The target is pyrrolidone-carboxylate peptidase from Bacillota.

Target sequence: MIILITGFAPFGGETINPSYEAVRLLPDEIAGHTIKKQELPVTFQGAPVLLTEKVRAIRPDVLISVGQAGGRPDITPERVAINLMDARIPDNDGFSPVDIPVEKDGETAYFTTLPVKKMVEAMKEAGIPAGLSYSAGSYVCNTVMYAGLSLAAHEFPAMRSGFIHVPFIPEQLEGKKEGTPAMELSMIAKGLKAAIKAL

Starting nanobody sequence: QVQLVESGGGLVQPGGSLRLSCAASGSISGILLMGWYRQAPGEQRESVASMVSNGITVYADSVKGRFTISRDNAKNTVALQMNSLKPEDTAVYYCHAATLEDDRVREYWGQGTQVTVSS

This is the structural model for those sequences.
């Protein structure tokens, strides 16, 4: 299969984003699957557009988007994306939508079409802390998950799609509240590899 | 509210080159990306090349290394340089734009220009 995996550029004053850094560490082939990679901007408007054009250009069998979820100790495949943009901080273009739908008149929500329970089990078997999440938030990550699932539903009905949130890496903890959880970048990459093997 | 006008199509021998151009007019301030699609008879329209407003380019694998998309922001023009053309590149080529209008992404298409690669 052709698997497109996306991660994000840095945002919110950070100099690194573990999502794309972990994606960069993945080999070009995993379990016979071809791995294609794309870094996305942390922008509500630009990220879905770039995602859509990359999918149309390469026609992947599976789309997996990866983003940072600070404060979570585990890798968390997301169960659902909601039709809502509600920004806690501006995106990297300075846009701060409040209670705006991702798609006017679109579906209220999309469930992942990734085998997220199998992915969590495969990550745990590989020694990587993992669990399901039922909220991807209402920032750019949720918007990208929603856009990918909407694209599959309307243009690519055979494509499976979903989103995986990853923790901070230890290098990001300077200046953060004591006890903030983190996961080594190599562990994040190993978890993503295990998730891909579970397809 | 965006109009796209293509030019530069034609007949060329295998191994030859063509340059397509597309000019955008109308409500152009919201353009997020411009690019090119193509459609051969009996086939679905397929993505060829696109450029995001921040300069990121996307290419179909079948054209990568042979085609180059470029943009002239002063003229709101995108161009597709097509080198090493093959008969398989024969299609109608459509200019495409994605715009942000009233917090929605909308897509616009040109009328198409014929490219024929034949001996």
């Amino acid at each position: 299969m052709i698997i497109l995996i996306t991660g994000f550029a840095p945002f919110g004053g950070e100099t690194i984003n573990p999502s794309y850094e972990a994606v960069r560490l993945l080999p070009d082939e995993i379990a016979g699957h071809t791995i294609k990679k794309q870094e996305l901007p942390v922008t509500f408007q630009g990220a879905p557009v770039l995602l859509t054009e990359k999918v149309r250009a390469i026609r992947p069998d599976v789309l997996i988007s990866v983003g940072q979820a600070g404060g979570r100790p585990d890798i968390t495949p997301e169960r659902v994306a909601i039709n809502l943009m509600d920004a806690r901080i501006p995106d990297n273009d300075g846009f701060s939508p409040v209670d705006i739908p991702v798609e006017k008149d679109g579906e209220t929500a999309y469930f992942t079409t990734l085998p997220v329970k199998k992915m969590v089990e495969a990550m745990k078997e590989a020694g990587i802390p993992a669990g399901l999440s039922y909220s991807a938030g209402s920032y750019v990550c949720n918007t990208v998950m929603y856009a990918g699932l909407s694209l599959a539903a309307h243009e690519f009905p055979a494509m499976r799609s979903g989103f995986i949130h990853v923790p901070f890496i230890p290098e990001q903890l300077e200046g953060k509240k004591e006890g903030t959880p983190a996961m080594e970048l190599s562990m994040i990459a190993k978890g993503l590899k295990a998730a891909i093997k579970a397809l | 509210q965006v109009q796209l006008v293509e030019s530069g199509g034609g007949l060329v021998q295998p191994g030859g080159s063509l340059r397509l151009s597309c000019a955008a007019s109308g409500s152009i301030s919201g353009i997020l990306l411009m690019g090119w699609y193509r459609q051969a008879p009996g086939e679905q329209r397929e993505s060829v090349a696109s450029m995001v407003s921040n300069g990121i380019t996307v290419y179909a694998d079948s054209v990568k290394g042979r085609f180059t998309i470029s943009r002239d922001n002063a003229k709101n023009t995108v161009a597709l340089q097509m080198n090493s053309l093959k008969p398989e590149d024969t299609a109608v080529y459509y200019c495409h734009a994605a715009t942000l209008e009233d917090d929605r992404v909308r897509e616009y298409w040109g009328q198409g220009t014929q490219v024929t690669v034949s001996s």

All structures and binding effects described here were predicted by computation, and none was measured.

The first step changed the binder's arginine 104 to aspartate in CDR3. The arginine had rested against the target's Lys104 despite their shared positive charge. The mutation was predicted to destabilize the complex, so the starting design remained the running best. No reliable binding pose emerged. Target Lys104 is flanked by Glu103 and Asp105, so an acid may simply have traded one repulsion for another.

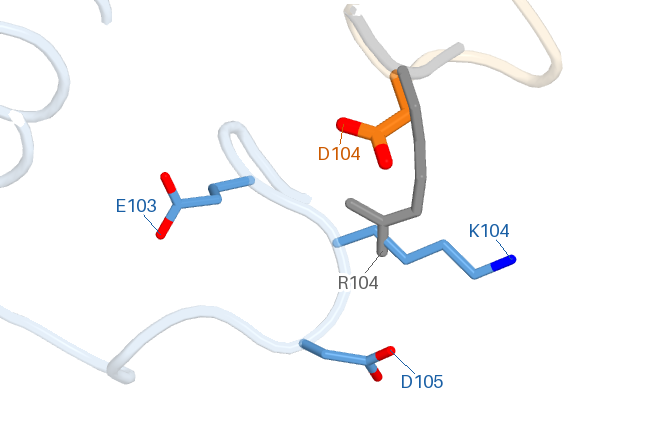
Arginine 104 to aspartate, with the old side chain in gray, the new one in orange, and target Glu103, Lys104 and Asp105 in blue. In every panel, a dashed line is a polar contact in that particular model; some don't hold up in repeat predictions, and the text doesn't count them.

Next came valine 105 to arginine, at a CDR3 position that had touched target Val49. This was predicted to stabilize the complex greatly and became the running best. Arg105 formed a salt bridge with target Glu103, and the binder's Arg104 gained one with target Asp105. The long, positive side chain probably helped CDR3 engage the acids of this target loop.

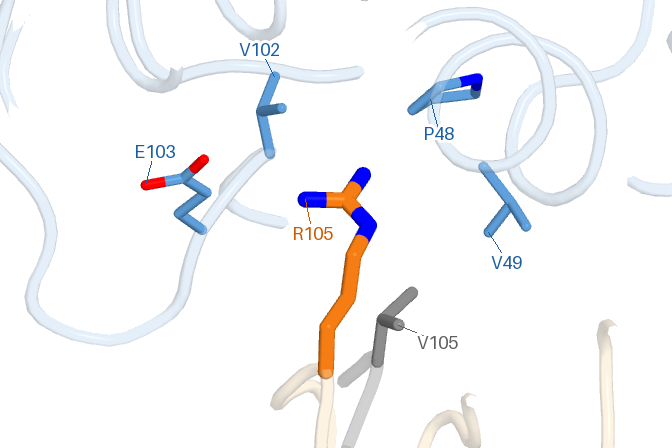
Valine 105 to arginine, with target Val49, Val102 and Glu103.

In CDR2, valine 52 to isoleucine enlarged a side chain lying against target Leu50. A large destabilization was predicted, and valine stayed. The variant had no dependable pose to inspect, but the site may lack room for an extra carbon on a stiff, branched side chain.

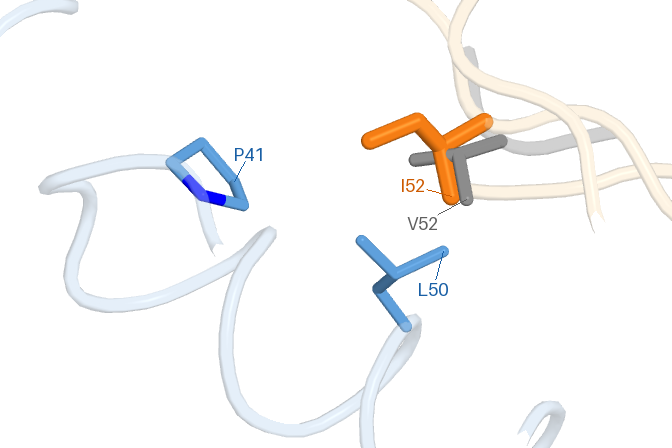
Valine 52 to isoleucine, with target Pro41 and Leu50.

Valine 58 to glycine removed a CDR2 side chain that had leaned on target Lys54. It was predicted to destabilize the complex severely and was dropped. The binder could not be placed with confidence. Glycine likely gave up contact with the lysine's hydrocarbon stem while loosening the backbone.

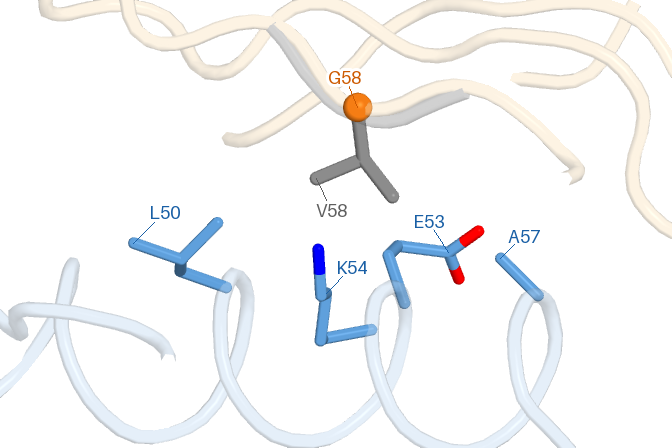
Valine 58 to glycine, overlaid on the earlier pose, with target Leu50, Glu53, Lys54 and Ala57.

One step combined serine 53 to alanine, arginine 105 to valine and glutamate 107 to glutamine. Ser53 had no consistent partner, while Arg105 and Glu107 made salt bridges to target Glu103 and Arg56, respectively. Together the mutations were predicted to destabilize the complex strongly, and none was kept. No clear pose remained. Removing both charges is a plausible cause, though the individual effects could not be separated.

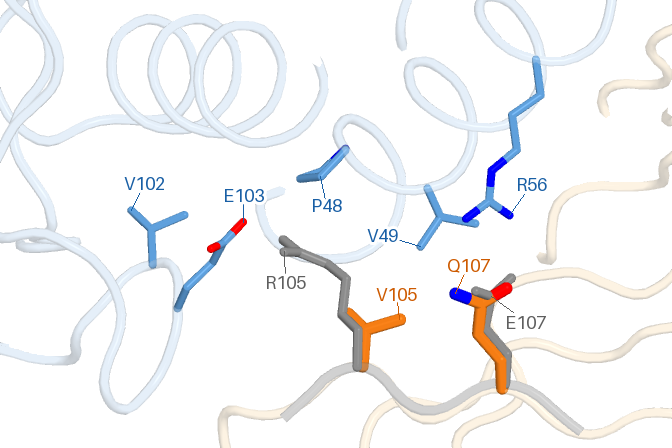
Arginine 105 to valine and glutamate 107 to glutamine, overlaid on the earlier pose, with target Val49, Arg56 and Glu103.

In CDR1, leucine 32 to tyrosine replaced a residue nestled against target Gln45 and Val49. The predicted result was a much less stable complex, so leucine was retained. The pose became uncertain, perhaps because the rigid ring could not fit where leucine had met the helix.

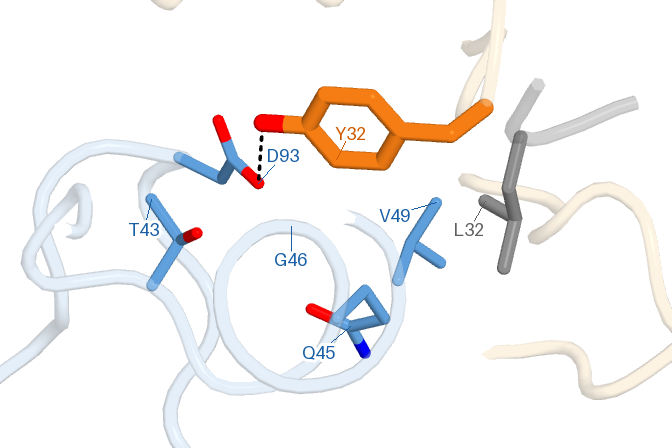
Leucine 32 to tyrosine, with target Gln45, Gly46 and Val49.

Leucine 33 to isoleucine reshaped the neighboring side chain, which touched target Val49 and Glu53. This was predicted to destabilize the complex, leaving the running best unchanged. Isoleucine kept both partners, and the binder's Tyr37 even gained packing against target Arg56, so the contacts did not explain the loss.

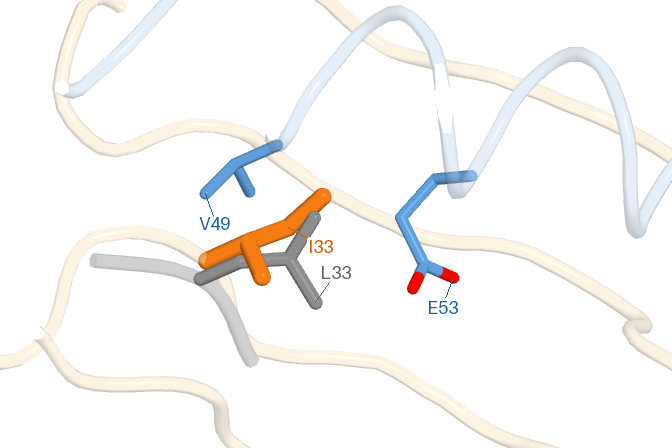
Leucine 33 to isoleucine, with target Val49 and Glu53.

At the same contact with target Val49 and Glu53, the next step tried leucine 33 to proline. It was predicted to destabilize the complex sharply and was discarded. There was no trustworthy pose. Proline restricts the backbone and lacks an amide hydrogen, which may have distorted the end of CDR1.

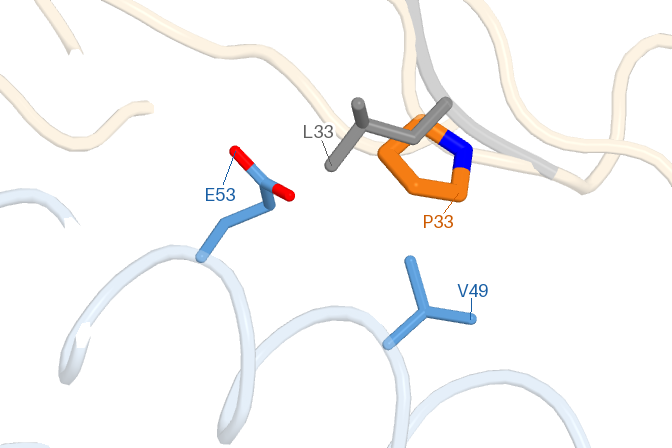
Leucine 33 to proline, overlaid on the earlier pose, with target Val49 and Glu53.

Isoleucine 56 to asparagine altered another CDR2 contact with target Leu50. Destabilization was predicted, and isoleucine stayed. Asparagine still reached Leu50, and the binder's Val58 picked up target Glu53, but a polar amide probably made a poorer partner for leucine.

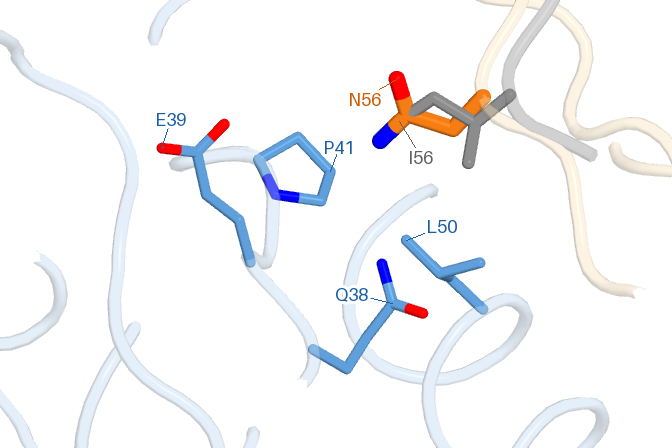
Isoleucine 56 to asparagine, with target Gln38, Pro41 and Leu50.

Leucine 33 to isoleucine then returned alongside serine 50 to aspartate and asparagine 54 to proline. Leu33 had contacted target Val49 and Glu53, Ser50 had hydrogen-bonded to that glutamate, and Asn54 had only grazed target Pro41. The set was predicted to destabilize the complex heavily and was not adopted. No convincing pose was found. An aspartate facing Glu53 would likely be repelled, although the other mutations may have contributed.

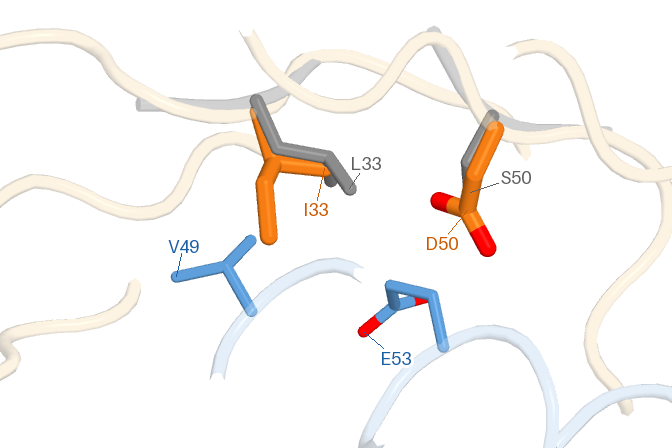
Leucine 33 to isoleucine and serine 50 to aspartate, overlaid on the earlier pose, with target Val49 and Glu53.

Another step joined valine 52 to methionine, tyrosine 59 to phenylalanine and arginine 105 to glycine. On the target, the old residues had respectively touched Leu50, brushed Ala57 and paired with Glu103. The combination was predicted to destabilize the complex and was set aside. Met52 spread across target Gly46, Val49 and Leu50, Phe59 remained peripheral, and Gly105 had no lasting contact. The binder's Arg104 shifted from target Lys104 to Glu103, and its Ser50 lost packing against target Glu53. The missing salt bridge may have outweighed anything the flexible methionine added.

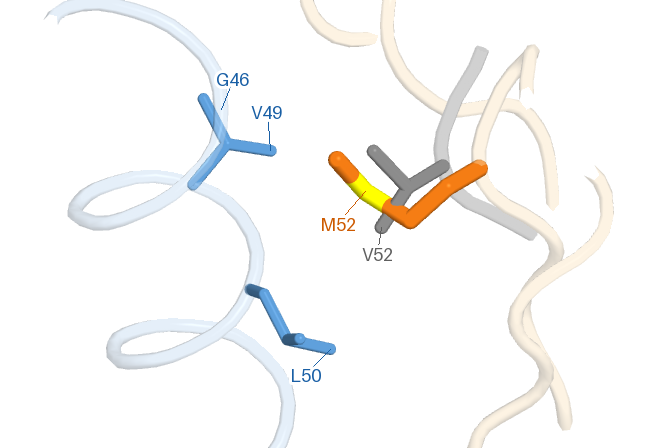
Valine 52 to methionine, with target Gly46, Val49 and Leu50.

Back in CDR3, aspartate 103 to glycine removed a side chain that had lain against target Lys104. This was predicted to stabilize the complex substantially, giving a new running best. Gly103 made a backbone-to-backbone hydrogen bond with that lysine. The binder's Leu100 gained a backbone hydrogen bond to target Gln45 and contact with Val49, while Arg105 bridged to target Glu53. The bridge from Arg104 to target Asp105 disappeared, as did Ser50's packing against Glu53. Shedding the side chain probably let the two backbones approach and CDR3 resettle.

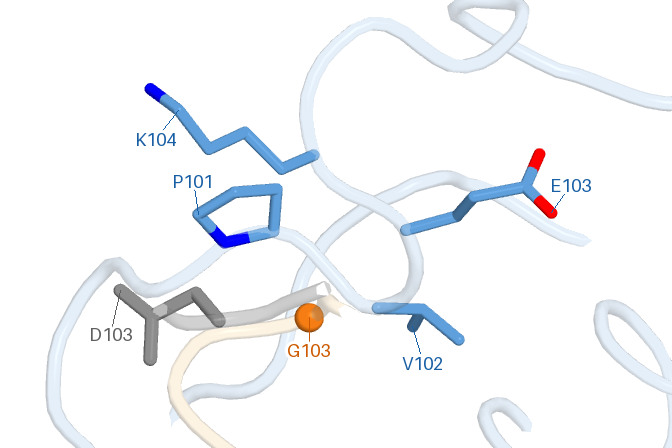
Aspartate 103 to glycine, with target Pro101, Val102, Glu103 and Lys104.

Glycine 103 to lysine put a long side chain on the residue now bonded to the backbone of target Lys104. The mutation was predicted to destabilize the complex greatly, so glycine stayed. Lys103 touched target Ile100 but lost the backbone bond, and the binder's Leu100 lost its new contacts, although Arg104 regained target Asp105. Bulk, or positive charge near the target's lysine, may have pushed the loops apart.

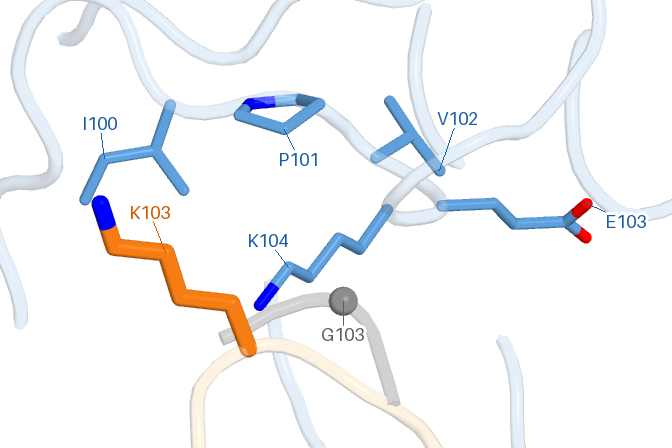
Glycine 103 to lysine, with target Ile100, Pro101, Glu103 and Lys104.

Tyrosine 59 to valine shortened a binder residue that only skimmed target Ala57 and Ile58. It was predicted to destabilize the complex and was not kept. Val59 made no persistent contact, while Arg104 recovered its bridge to target Asp105. These contacts explained little, and the ring may instead have supported the nanobody's own fold.

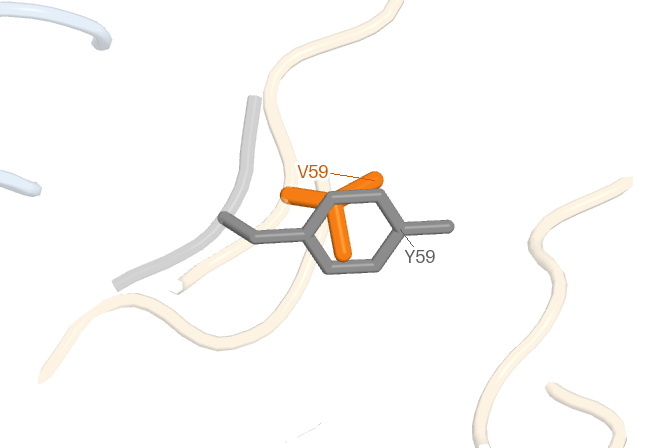
Tyrosine 59 to valine, with no target residue near enough to be drawn.

The following step made three mutations: leucine 33 to isoleucine, serine 53 to lysine and glycine 103 to alanine. Leu33 had sat against target Val49 and Glu53, Ser53 had no regular contact, and Gly103 held the backbone bond to target Lys104. The trio was predicted to stabilize the complex and became the running best. Ile33 kept the same partners, and Lys53 found none. Ala103 preserved the bond and added packing against target Pro101, Glu103 and Lys104. Elsewhere, the binder's Tyr37 and Ser50 gained packing against target Arg56 and Glu53, Arg104 bridged to target Asp105, and Leu100 lost its hydrogen bond. Alanine's methyl group is a plausible contributor, especially as Ile33 alone had been unfavorable, but it was not tested separately.

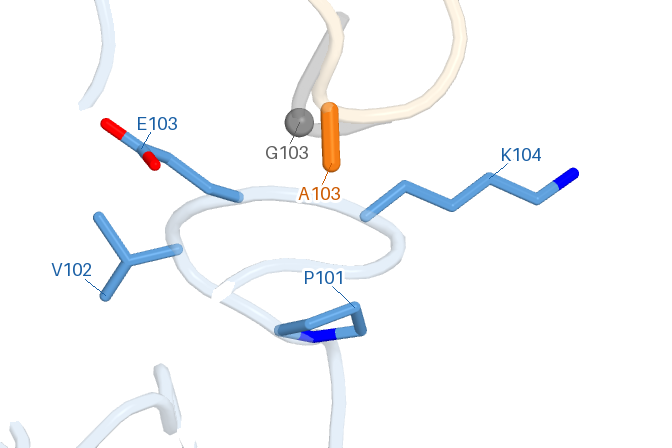
Glycine 103 to alanine, with target Pro101, Val102, Glu103 and Lys104.

Leucine 32 to histidine, arginine 105 to histidine and glutamate 107 to aspartate came next. Leu32 had touched target Gln45 and Val49. Arg105 lay against target Thr52 and paired with Glu53, while Glu107 paired with target Arg56, each also sitting near like charge. A major destabilization was predicted, and all three were dropped. His32 kept both contacts and Asp107 kept the salt bridge, but His105 retained only Thr52, and the binder's Tyr37 lost packing against Arg56. Histidine, shorter and mostly neutral, probably could not replace arginine, though the cost may have been shared.

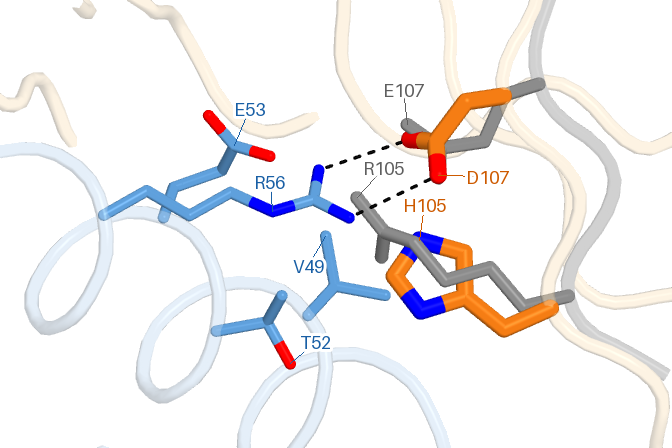
Arginine 105 to histidine and glutamate 107 to aspartate, with target Thr52, Glu53 and Arg56.

Leucine 100 to aspartate changed a CDR3 residue covering target Gln45 and Val49. This was predicted to destabilize the complex, and leucine remained. Aspartate made only glancing contact with Gln45, suggesting that a short, charged group suited the nonpolar patch around Val49 poorly.

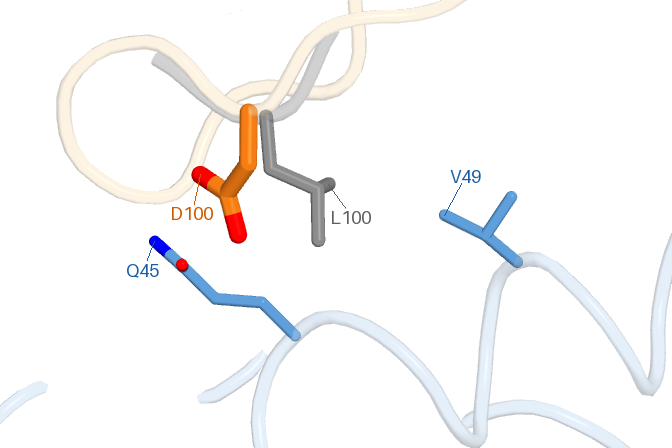
Leucine 100 to aspartate, with target Gln45 and Val49.

Serine 50 to arginine was then combined with histidine 96 to aspartate and arginine 105 to tyrosine. All three old residues met target Glu53: Ser50 through a hydrogen bond, Arg105 through a salt bridge, and His96 only faintly. The step was predicted to destabilize the complex severely, and the running best stood. No reliable pose was obtained. Replacing so much around one glutamate likely disrupted its polar network, but no single mutation could be blamed.

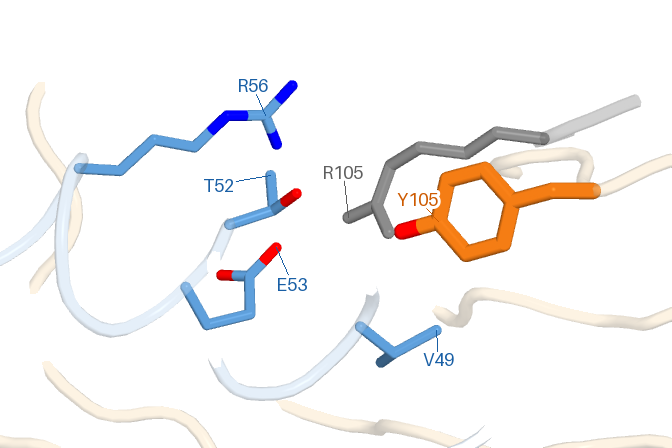
Arginine 105 to tyrosine, overlaid on the earlier pose, with target Val49, Thr52, Glu53 and Arg56.

The best design overall differed from the start by leucine 33 to isoleucine, serine 53 to lysine, aspartate 103 to alanine and valine 105 to arginine. It was predicted to form a far more stable complex.

Final nanobody sequence: QVQLVESGGGLVQPGGSLRLSCAASGSISGILIMGWYRQAPGEQRESVASMVKNGITVYADSVKGRFTISRDNAKNTVALQMNSLKPEDTAVYYCHAATLEDARRREYWGQGTQVTVSS

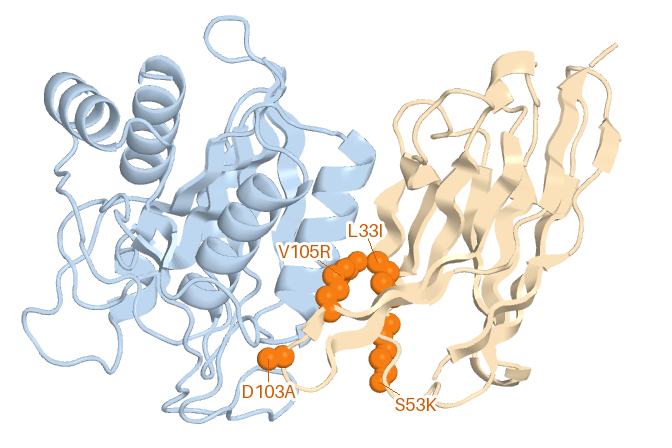
The whole final complex, with the target in pale blue, the binder in pale orange and the side chains that differ from the start as orange spheres.

Against this target, the predictions favored aliphatic side chains along the helix: binder Leu32 and Leu100 on target Gln45 and Val49, leucine or isoleucine at 33 on Val49 and Glu53, Val52 and Ile56 on Leu50, and Val58 on Lys54. Around these lay polar contacts worth preserving. Target Glu53 was held by binder Tyr37, Ser50 and Arg105, target Arg56 by Tyr37 and Glu107, and target Lys36 by Asp61.

The clearest predicted gains came in CDR3, from arginine at 105 and a very small residue at 103 that could bond to the backbone of target Lys104. Beside it, binder Asp102 and Arg104 paired with target Lys104 and Asp105. The predictions argued against long or charged residues at binder position 103, acids at 100 or 104, tyrosine at 32, proline at 33, isoleucine at 52, asparagine at 56, and trimming the side chains at 58 or 59.